# Interface edits in a nanobody against an Actinomycetota cyclase family protein

A loop glutamate stood out in the modelled site on this cyclase family protein from Actinomycetota, because the starting nanobody engaged both its backbone and its charged side chain.

Target sequence: MTLIDLSMTLSASTPVYPGDPSVVITVAAQMEADGFLDHSLALGTHNGTHIDAAGHMVPGGKMLDDYPLDQFVGRGVLVDARDGVDADQLRKQEISRGDMVLIWTGISDSLYSENYYERDPQVSQDAAEYLVSKGVNLVAVDAGSIDASPFPIHKTLLSGGVLLAENLVGLSQLQNATFEVWALPLNLQVEAAPARVVARILP

Starting nanobody: QVQLVESGGGLVQAGGSLRLSCAASGFTSNNYNMYWYRQAPGKEREWVAAINPDSSLAEYADSVKGRFTISRDNAKNTVYLQMNSLKPEDTAVYYCYVNNGERYWGQGTQVTVSA

The two are predicted to dock like this:
Amino acid sequence: MTLIDLSMTLSASTPVYPGDPSVVITVAAQMEADGFLDHSLALGTHNGTHIDAAGHMVPGGKMLDDYPLDQFVGRGVLVDARDGVDADQLRKQEISRGDMVLIWTGISDSLYSENYYERDPQVSQDAAEYLVSKGVNLVAVDAGSIDASPFPIHKTLLSGGVLLAENLVGLSQLQNATFEVWALPLNLQVEAAPARVVARILP
Amino acid sequence: QVQLVESGGGLVQAGGSLRLSCAASGFTSNNYNMYWYRQAPGKEREWVAAINPDSSLAEYADSVKGRFTISRDNAKNTVYLQMNSLKPEDTAVYYCYVNNGERYWGQGTQVTVSA
């Protein structure tokens, strides 16, 4: 079984969307003094690799714990979107109900740049509508955000019942692979949570 | 008002050392990570180092690991960057940074490393 980790490390160095809380880790117990190691963690729900629920952008929308567990897992589809993506490009791929669609932009190659969150994946409105019409479980992107204010792509996907994962890394490793995606967030009753997102390579 | 003031930059020969300081005011730094970034001519500003509130964890960009050390003195509300084994590619304006709910940058201090 081969697993590819598509997740950022959560630490002080994790890039943070402007205005969001930083990841703060502090010592709560030390091995020498206490006989065990323990840390306190403070973070925002959108730090690092994370999953957005409808409640993030849709008034009264579902929180993460309102989604069925099997919506966080599915057949993976890698879409090369380094020059953007529209519905015509997506139609060239076999995309089916329940798929986990990974939009590979290459933006993660510069995740420590000040401009990381300013880079636009260039996902068109018709691409988002197409993905909703196909009934995919989740759309993921290797960028800080799938779009910019006023976030029409977020709103289209989330109001259409599609989960959104952001801040993925390492998507280029999935070229020419058959894989499934496991995107399991912390089980929180809020609009988003950090997740360990992995691809399981299939024979 | 939050202010970050960097000092300690200058001209140094390759292989040399320099120590940068960042004096913070207008907030209590004890609860926040503190950061160093740098911007080389014609390039985007990039992360260099981070330190957590109690100094128990420090992180570095790959390009500076083993050569740079970040530290802080919370009583003085000050952050430091000790830069050793400097290379010409370390030439940049170095910025102190904090996110305390709002993003604040210092004015920067120039570091120039000659061959």

That glutamate, target E114, met binder framework residues R45 and W105, while CDR2 lay against the target strand from V24 to V27. All structures and outcomes described here were predicted by computation, and none was measured in the laboratory. Residues are numbered sequentially along each chain, not by an antibody scheme.

## 1. P to V at position 53

Binder P53, in CDR2, rested against target V24 and T26. With valine there, the modelled interaction became far weaker, and the starting design remained the current lead. The variant could not be placed reliably on the target. Proline restricts the backbone and may have held the loop in a shape that matched the strand.

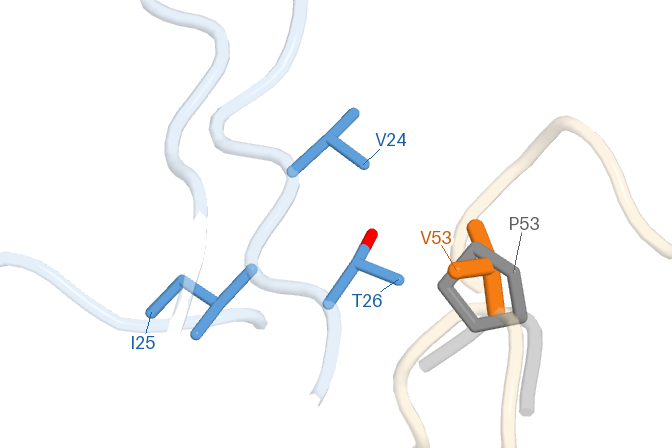
P to V at position 53, with the old side chain in gray, the new one in orange and target V24, I25 and T26 in blue. In every panel, a dashed line is a polar contact in that particular model; the text counts only contacts that most of the models share.

## 2. N to G at position 31

Binder N31, in CDR1, had no consistent contact with the target. The variant scored about level with the current lead and was not kept. Glycine made no steady contact either, suggesting that the amide had contributed little.

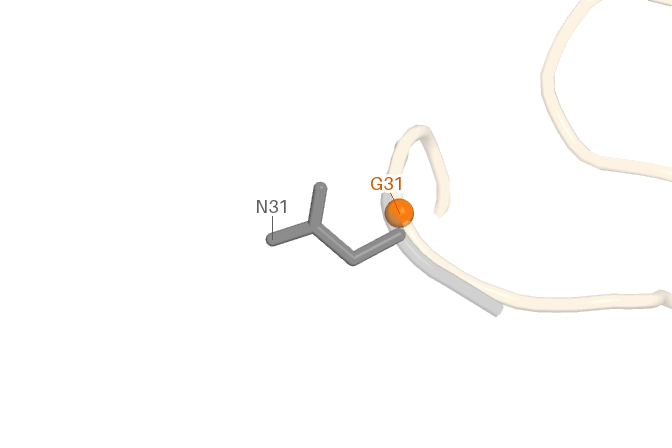
N to G at position 31, with no target residue near enough to draw.

## 3. N to Y at position 100

Binder N100, in CDR3, also lacked a steady target partner. The tyrosine variant was superior by the score and became the current lead. Y100 found no partner of its own, although binder E59 gained packing against target S13. The contacts did not clearly explain the gain, which may have been indirect.

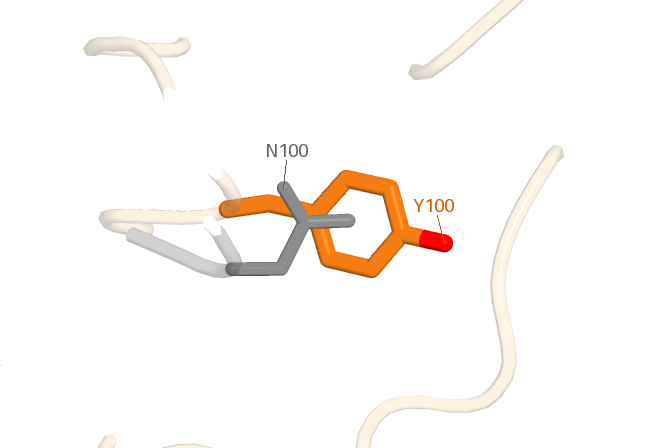
N to Y at position 100, with no target residue within drawing range.

## 4. N to H at position 52

In CDR2, binder N52 formed a hydrogen bond to the backbone of target I25. Histidine was far inferior by the score, so asparagine stayed. No dependable pose emerged, possibly because the bulkier ring could not fit so close to the strand.

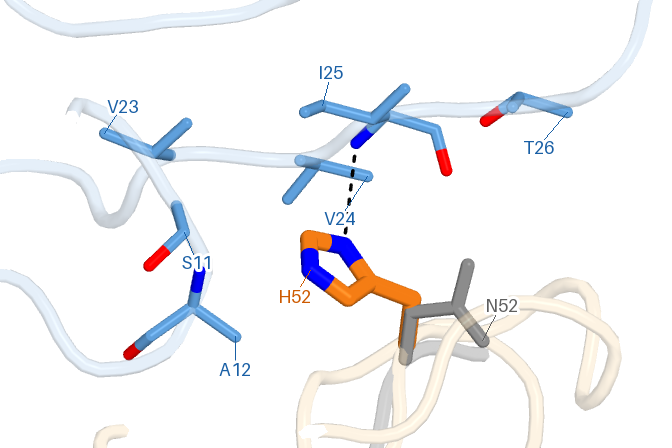
N to H at position 52, beside target S11, A12 and V23 to T26.

## 5. R to Y at position 103

Binder R103, in CDR3, lay against target P18. The edit weakened the modelled interaction and was dropped. Tyrosine still touched P18, so the contacts left the loss unexplained. A flexible, positive side chain may have been better suited to the nearby target acids E114 and E118.

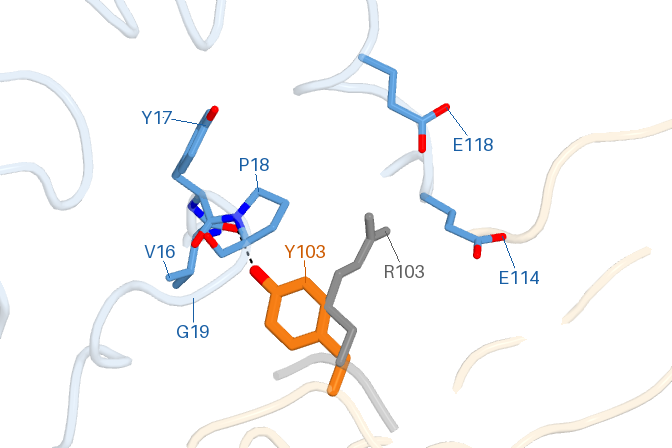
R to Y at position 103, with target V16 to G19, E114 and E118.

## 6. L to R at position 57

Binder L57 made a hydrophobic contact from CDR2 to target I25. Arginine left the score essentially unchanged, and the current lead kept leucine. R57 also leaned on I25, its aliphatic stem probably standing in for the leucine.

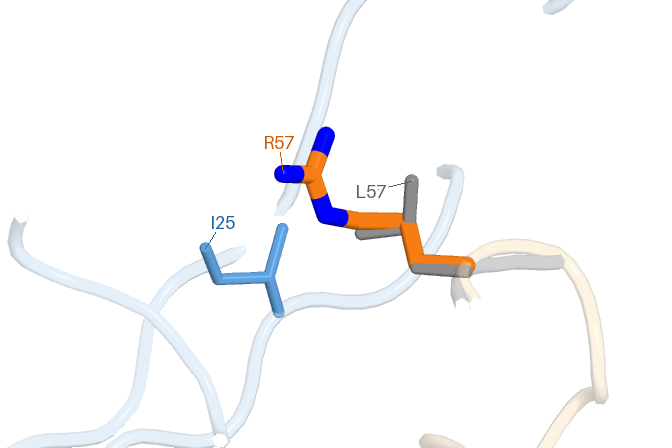
L to R at position 57, next to target I25.

## 7. Y to L at position 35

Binder Y35, in CDR1, pressed against target A12 and hydrogen-bonded to its backbone. The modelled interaction grew stronger with leucine, which was carried forward alongside Y100.

L35 only grazed A12, while binder A50 gained contact with target S13. Binder E59 lost its hydrogen bond to the A12 backbone and its packing against S13. Removing the large ring may have let this target loop settle closer to A50, outweighing the lost bonds.

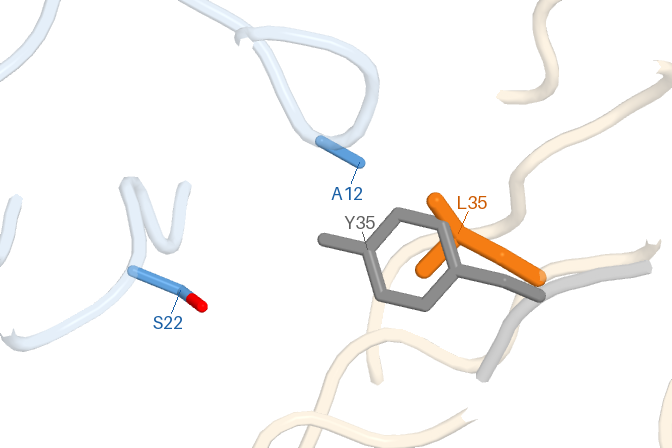
Y to L at position 35, with target A12 and S22.

## 8. S to A at position 56

Binder S56, in CDR2, made only glancing contact with target V27. By the score, alanine was inferior, and serine was retained. A56 touched V27 just as lightly, but binder D54 no longer packed against target T26. Trimming the side chain may have removed some support for this stretch of the loop.

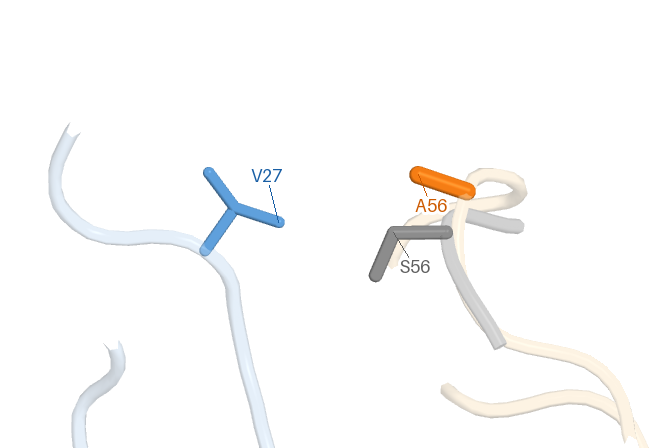
S to A at position 56, near target V27.

## 9. N to P at position 52

This edit removed the binder asparagine that hydrogen-bonded to the target I25 backbone. The modelled interaction held about steady, and the edit was not adopted.

P52 merely brushed target A12 and I25. Binder E59 gained packing against target S11 but lost hydrogen bonds to S11 and the S13 backbone, and binder E44 lost packing against target N115. The bond to I25 thus appeared dispensable, pointing to size or shape as the earlier problem with histidine.

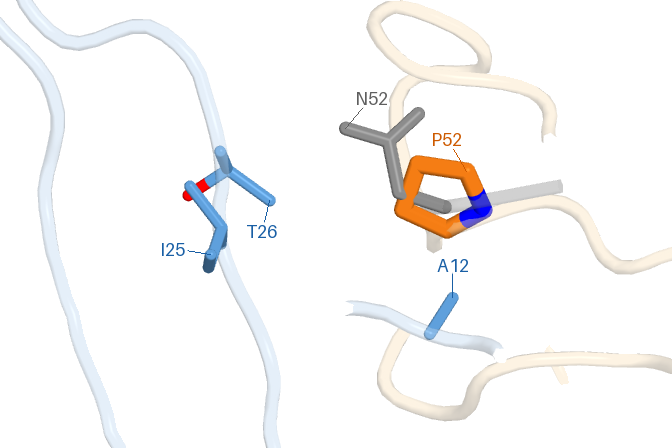
N to P at position 52, with target A12, I25 and T26.

## 10. A to V at position 50

Binder A50, in CDR2, sat against target A12 and S13. Valine made the modelled interaction much weaker and was rejected. It touched the same residues, but binder E44 lost its hydrogen bond and packing with target N115, and binder E59 lost its bond to the target S13 backbone. The branched side chain probably acted as a wedge, shifting contacts elsewhere in the interface.

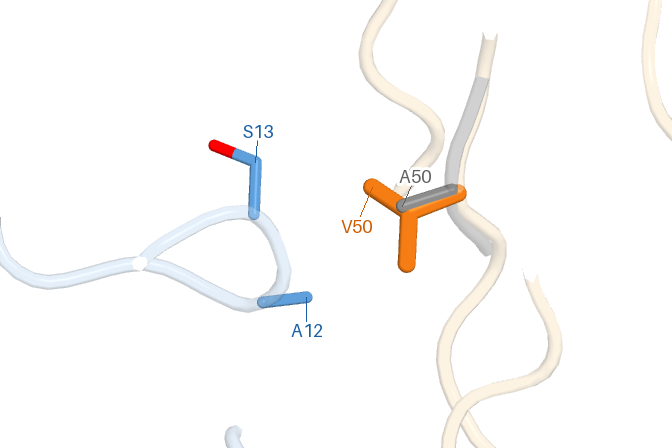
A to V at position 50, facing target A12 and S13.

## 11. N to S at position 31, A to D at position 50 and L to M at position 57

In the current lead, binder N31 skimmed target V24, A50 contacted target A12 and S13, and L57 lay on target I25. The combined variant was far inferior by the score, and none of its edits was kept. It had no well-defined position on the target. Crowding a charge into position 50 was a plausible cause, but this variant alone could not separate the edits.

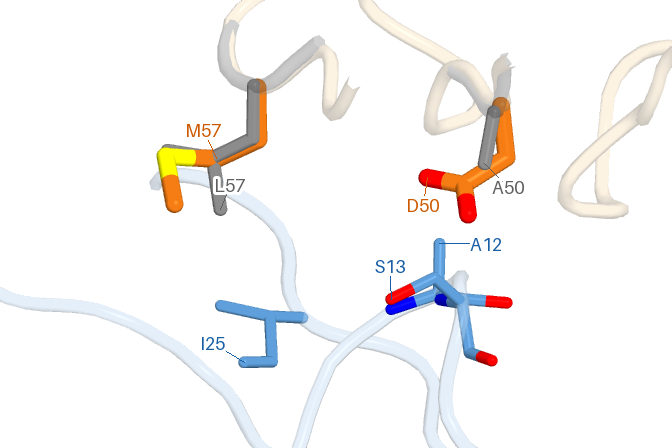
A to D at position 50 and L to M at position 57, overlaid on the earlier design's pose with target A12, S13 and I25.

## 12. N to Q at position 52, D to V at position 54 and R to K at position 103

Binder N52, D54 and R103 hydrogen-bonded to the target backbone at I25, V27 and V16, respectively. D54 also touched target T26, and R103 target P18. Together the edits greatly weakened the modelled interaction, and the current lead stood. No reliable arrangement of the complex was found. Backbone bonds depend on side-chain length and geometry, which every edit altered, so none could be singled out.

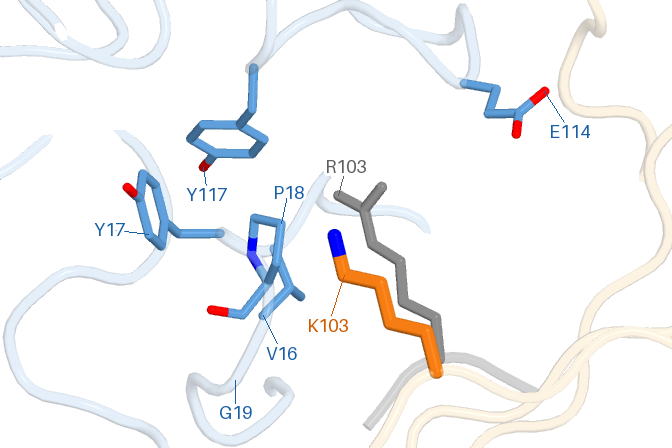
R to K at position 103, overlaid on the earlier design's pose with target V16 to G19, E114 and Y117.

## 13. S to T at position 56

Binder S56 still only just reached target V27. Threonine was neither superior nor inferior by the score and was not carried forward. It made fuller contact with V27, presumably through its added methyl group, but that brought no evident benefit.

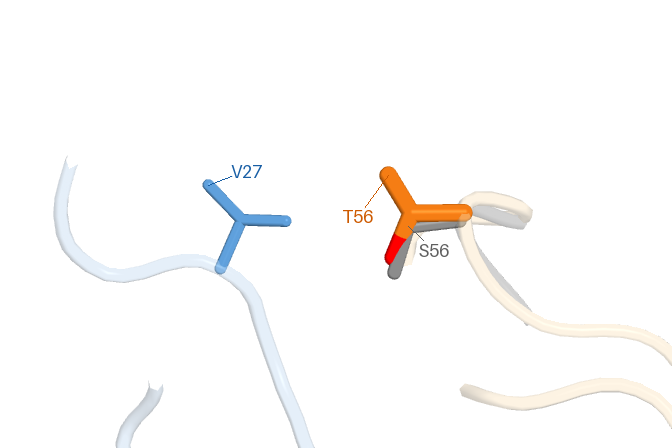
S to T at position 56, beside target V27.

## 14. A to D at position 50

Binder A50, nestled against target A12 and S13, was this time replaced by aspartate with no other edit. The modelled interaction weakened sharply, and alanine stayed. No trustworthy pose was obtained, so this edit alone could have accounted for the result of variant 11. Together with valine, it suggested a tight size limit, with burial of a charge as a likely added cost.

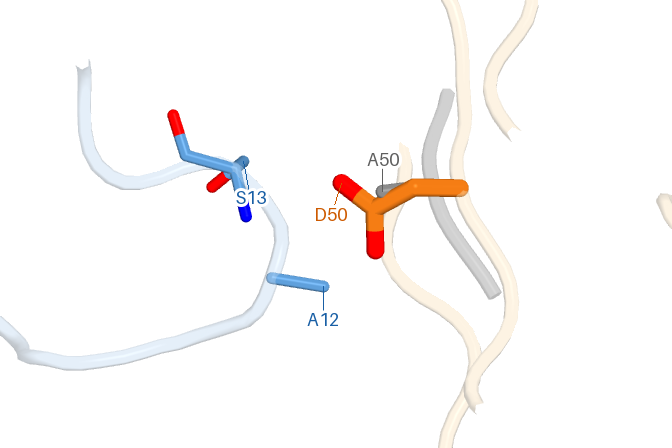
A to D at position 50, with target A12 and S13.

## 15. N to P at position 52, S to M at position 56 and A to R at position 58

Binder N52 bonded to the target I25 backbone, S56 lightly touched target V27, and A58 had no steady partner. This variant was superior by the score and became the current lead.

M56 rested against V27, P52 grazed target A12 and I25, and R58 made no consistent contact. Binder E59 lost its hydrogen bonds to target S11 and S13 while gaining packing against S11. Methionine may have suited the hydrophobic V27, and proline may have stiffened the loop. However, proline alone had been neutral, as had threonine's contact with V27, so the gain could be assigned only to the combination.

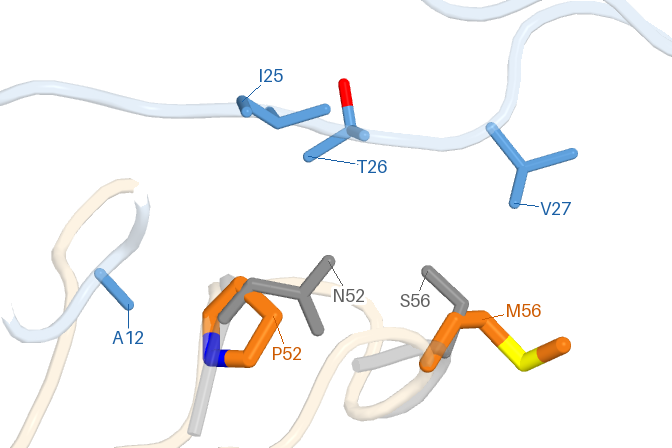
N to P at position 52 and S to M at position 56, with target A12 and I25 to V27.

## What the predictions favored

Variant 15 was the best design overall, far superior to the start by the score and with a confidently predicted interface. It carried L35, P52, M56, R58 and Y100.

Final sequence: QVQLVESGGGLVQAGGSLRLSCAASGFTSNNYNMLWYRQAPGKEREWVAAIPPDSMLREYADSVKGRFTISRDNAKNTVYLQMNSLKPEDTAVYYCYVNYGERYWGQGTQVTVSA

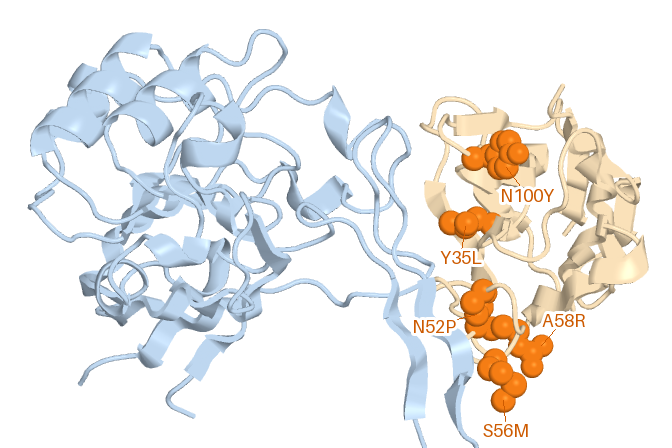
The whole final complex, with the target in pale blue, the binder in pale orange and side chains that differ from the start as orange spheres.

The framework carried much of the predicted interface. Binder E44 and R45 formed salt bridges with target R119 and E114, respectively, while the aromatic W47 covered target S13 and Y112, and W105 met E114. In the binder's loops, N33 hydrogen-bonded to target V23, N99 to target D20 and S22, and E59 lay against target S11 and S13. These positions were never edited, so their importance was inferred from contacts alone.

Along the target strand, the predictions favored a binder with rigid P53 against V24 and T26, polar D54 at the V27 backbone, and an aliphatic stretch at position 57 against I25. Beside target A12 and S13, they favored a small alanine at position 50 and leucine over tyrosine at position 35. Arginine was preferred to tyrosine at position 103, tyrosine helped at position 100 without steady contact, and P52, M56 and R58 helped as a set.

The predictions argued against added bulk or charge at position 50, histidine at position 52, valine at position 53 and alanine at position 56. Overall, close fit around CDR2 appeared to matter more than preserving every hydrogen bond.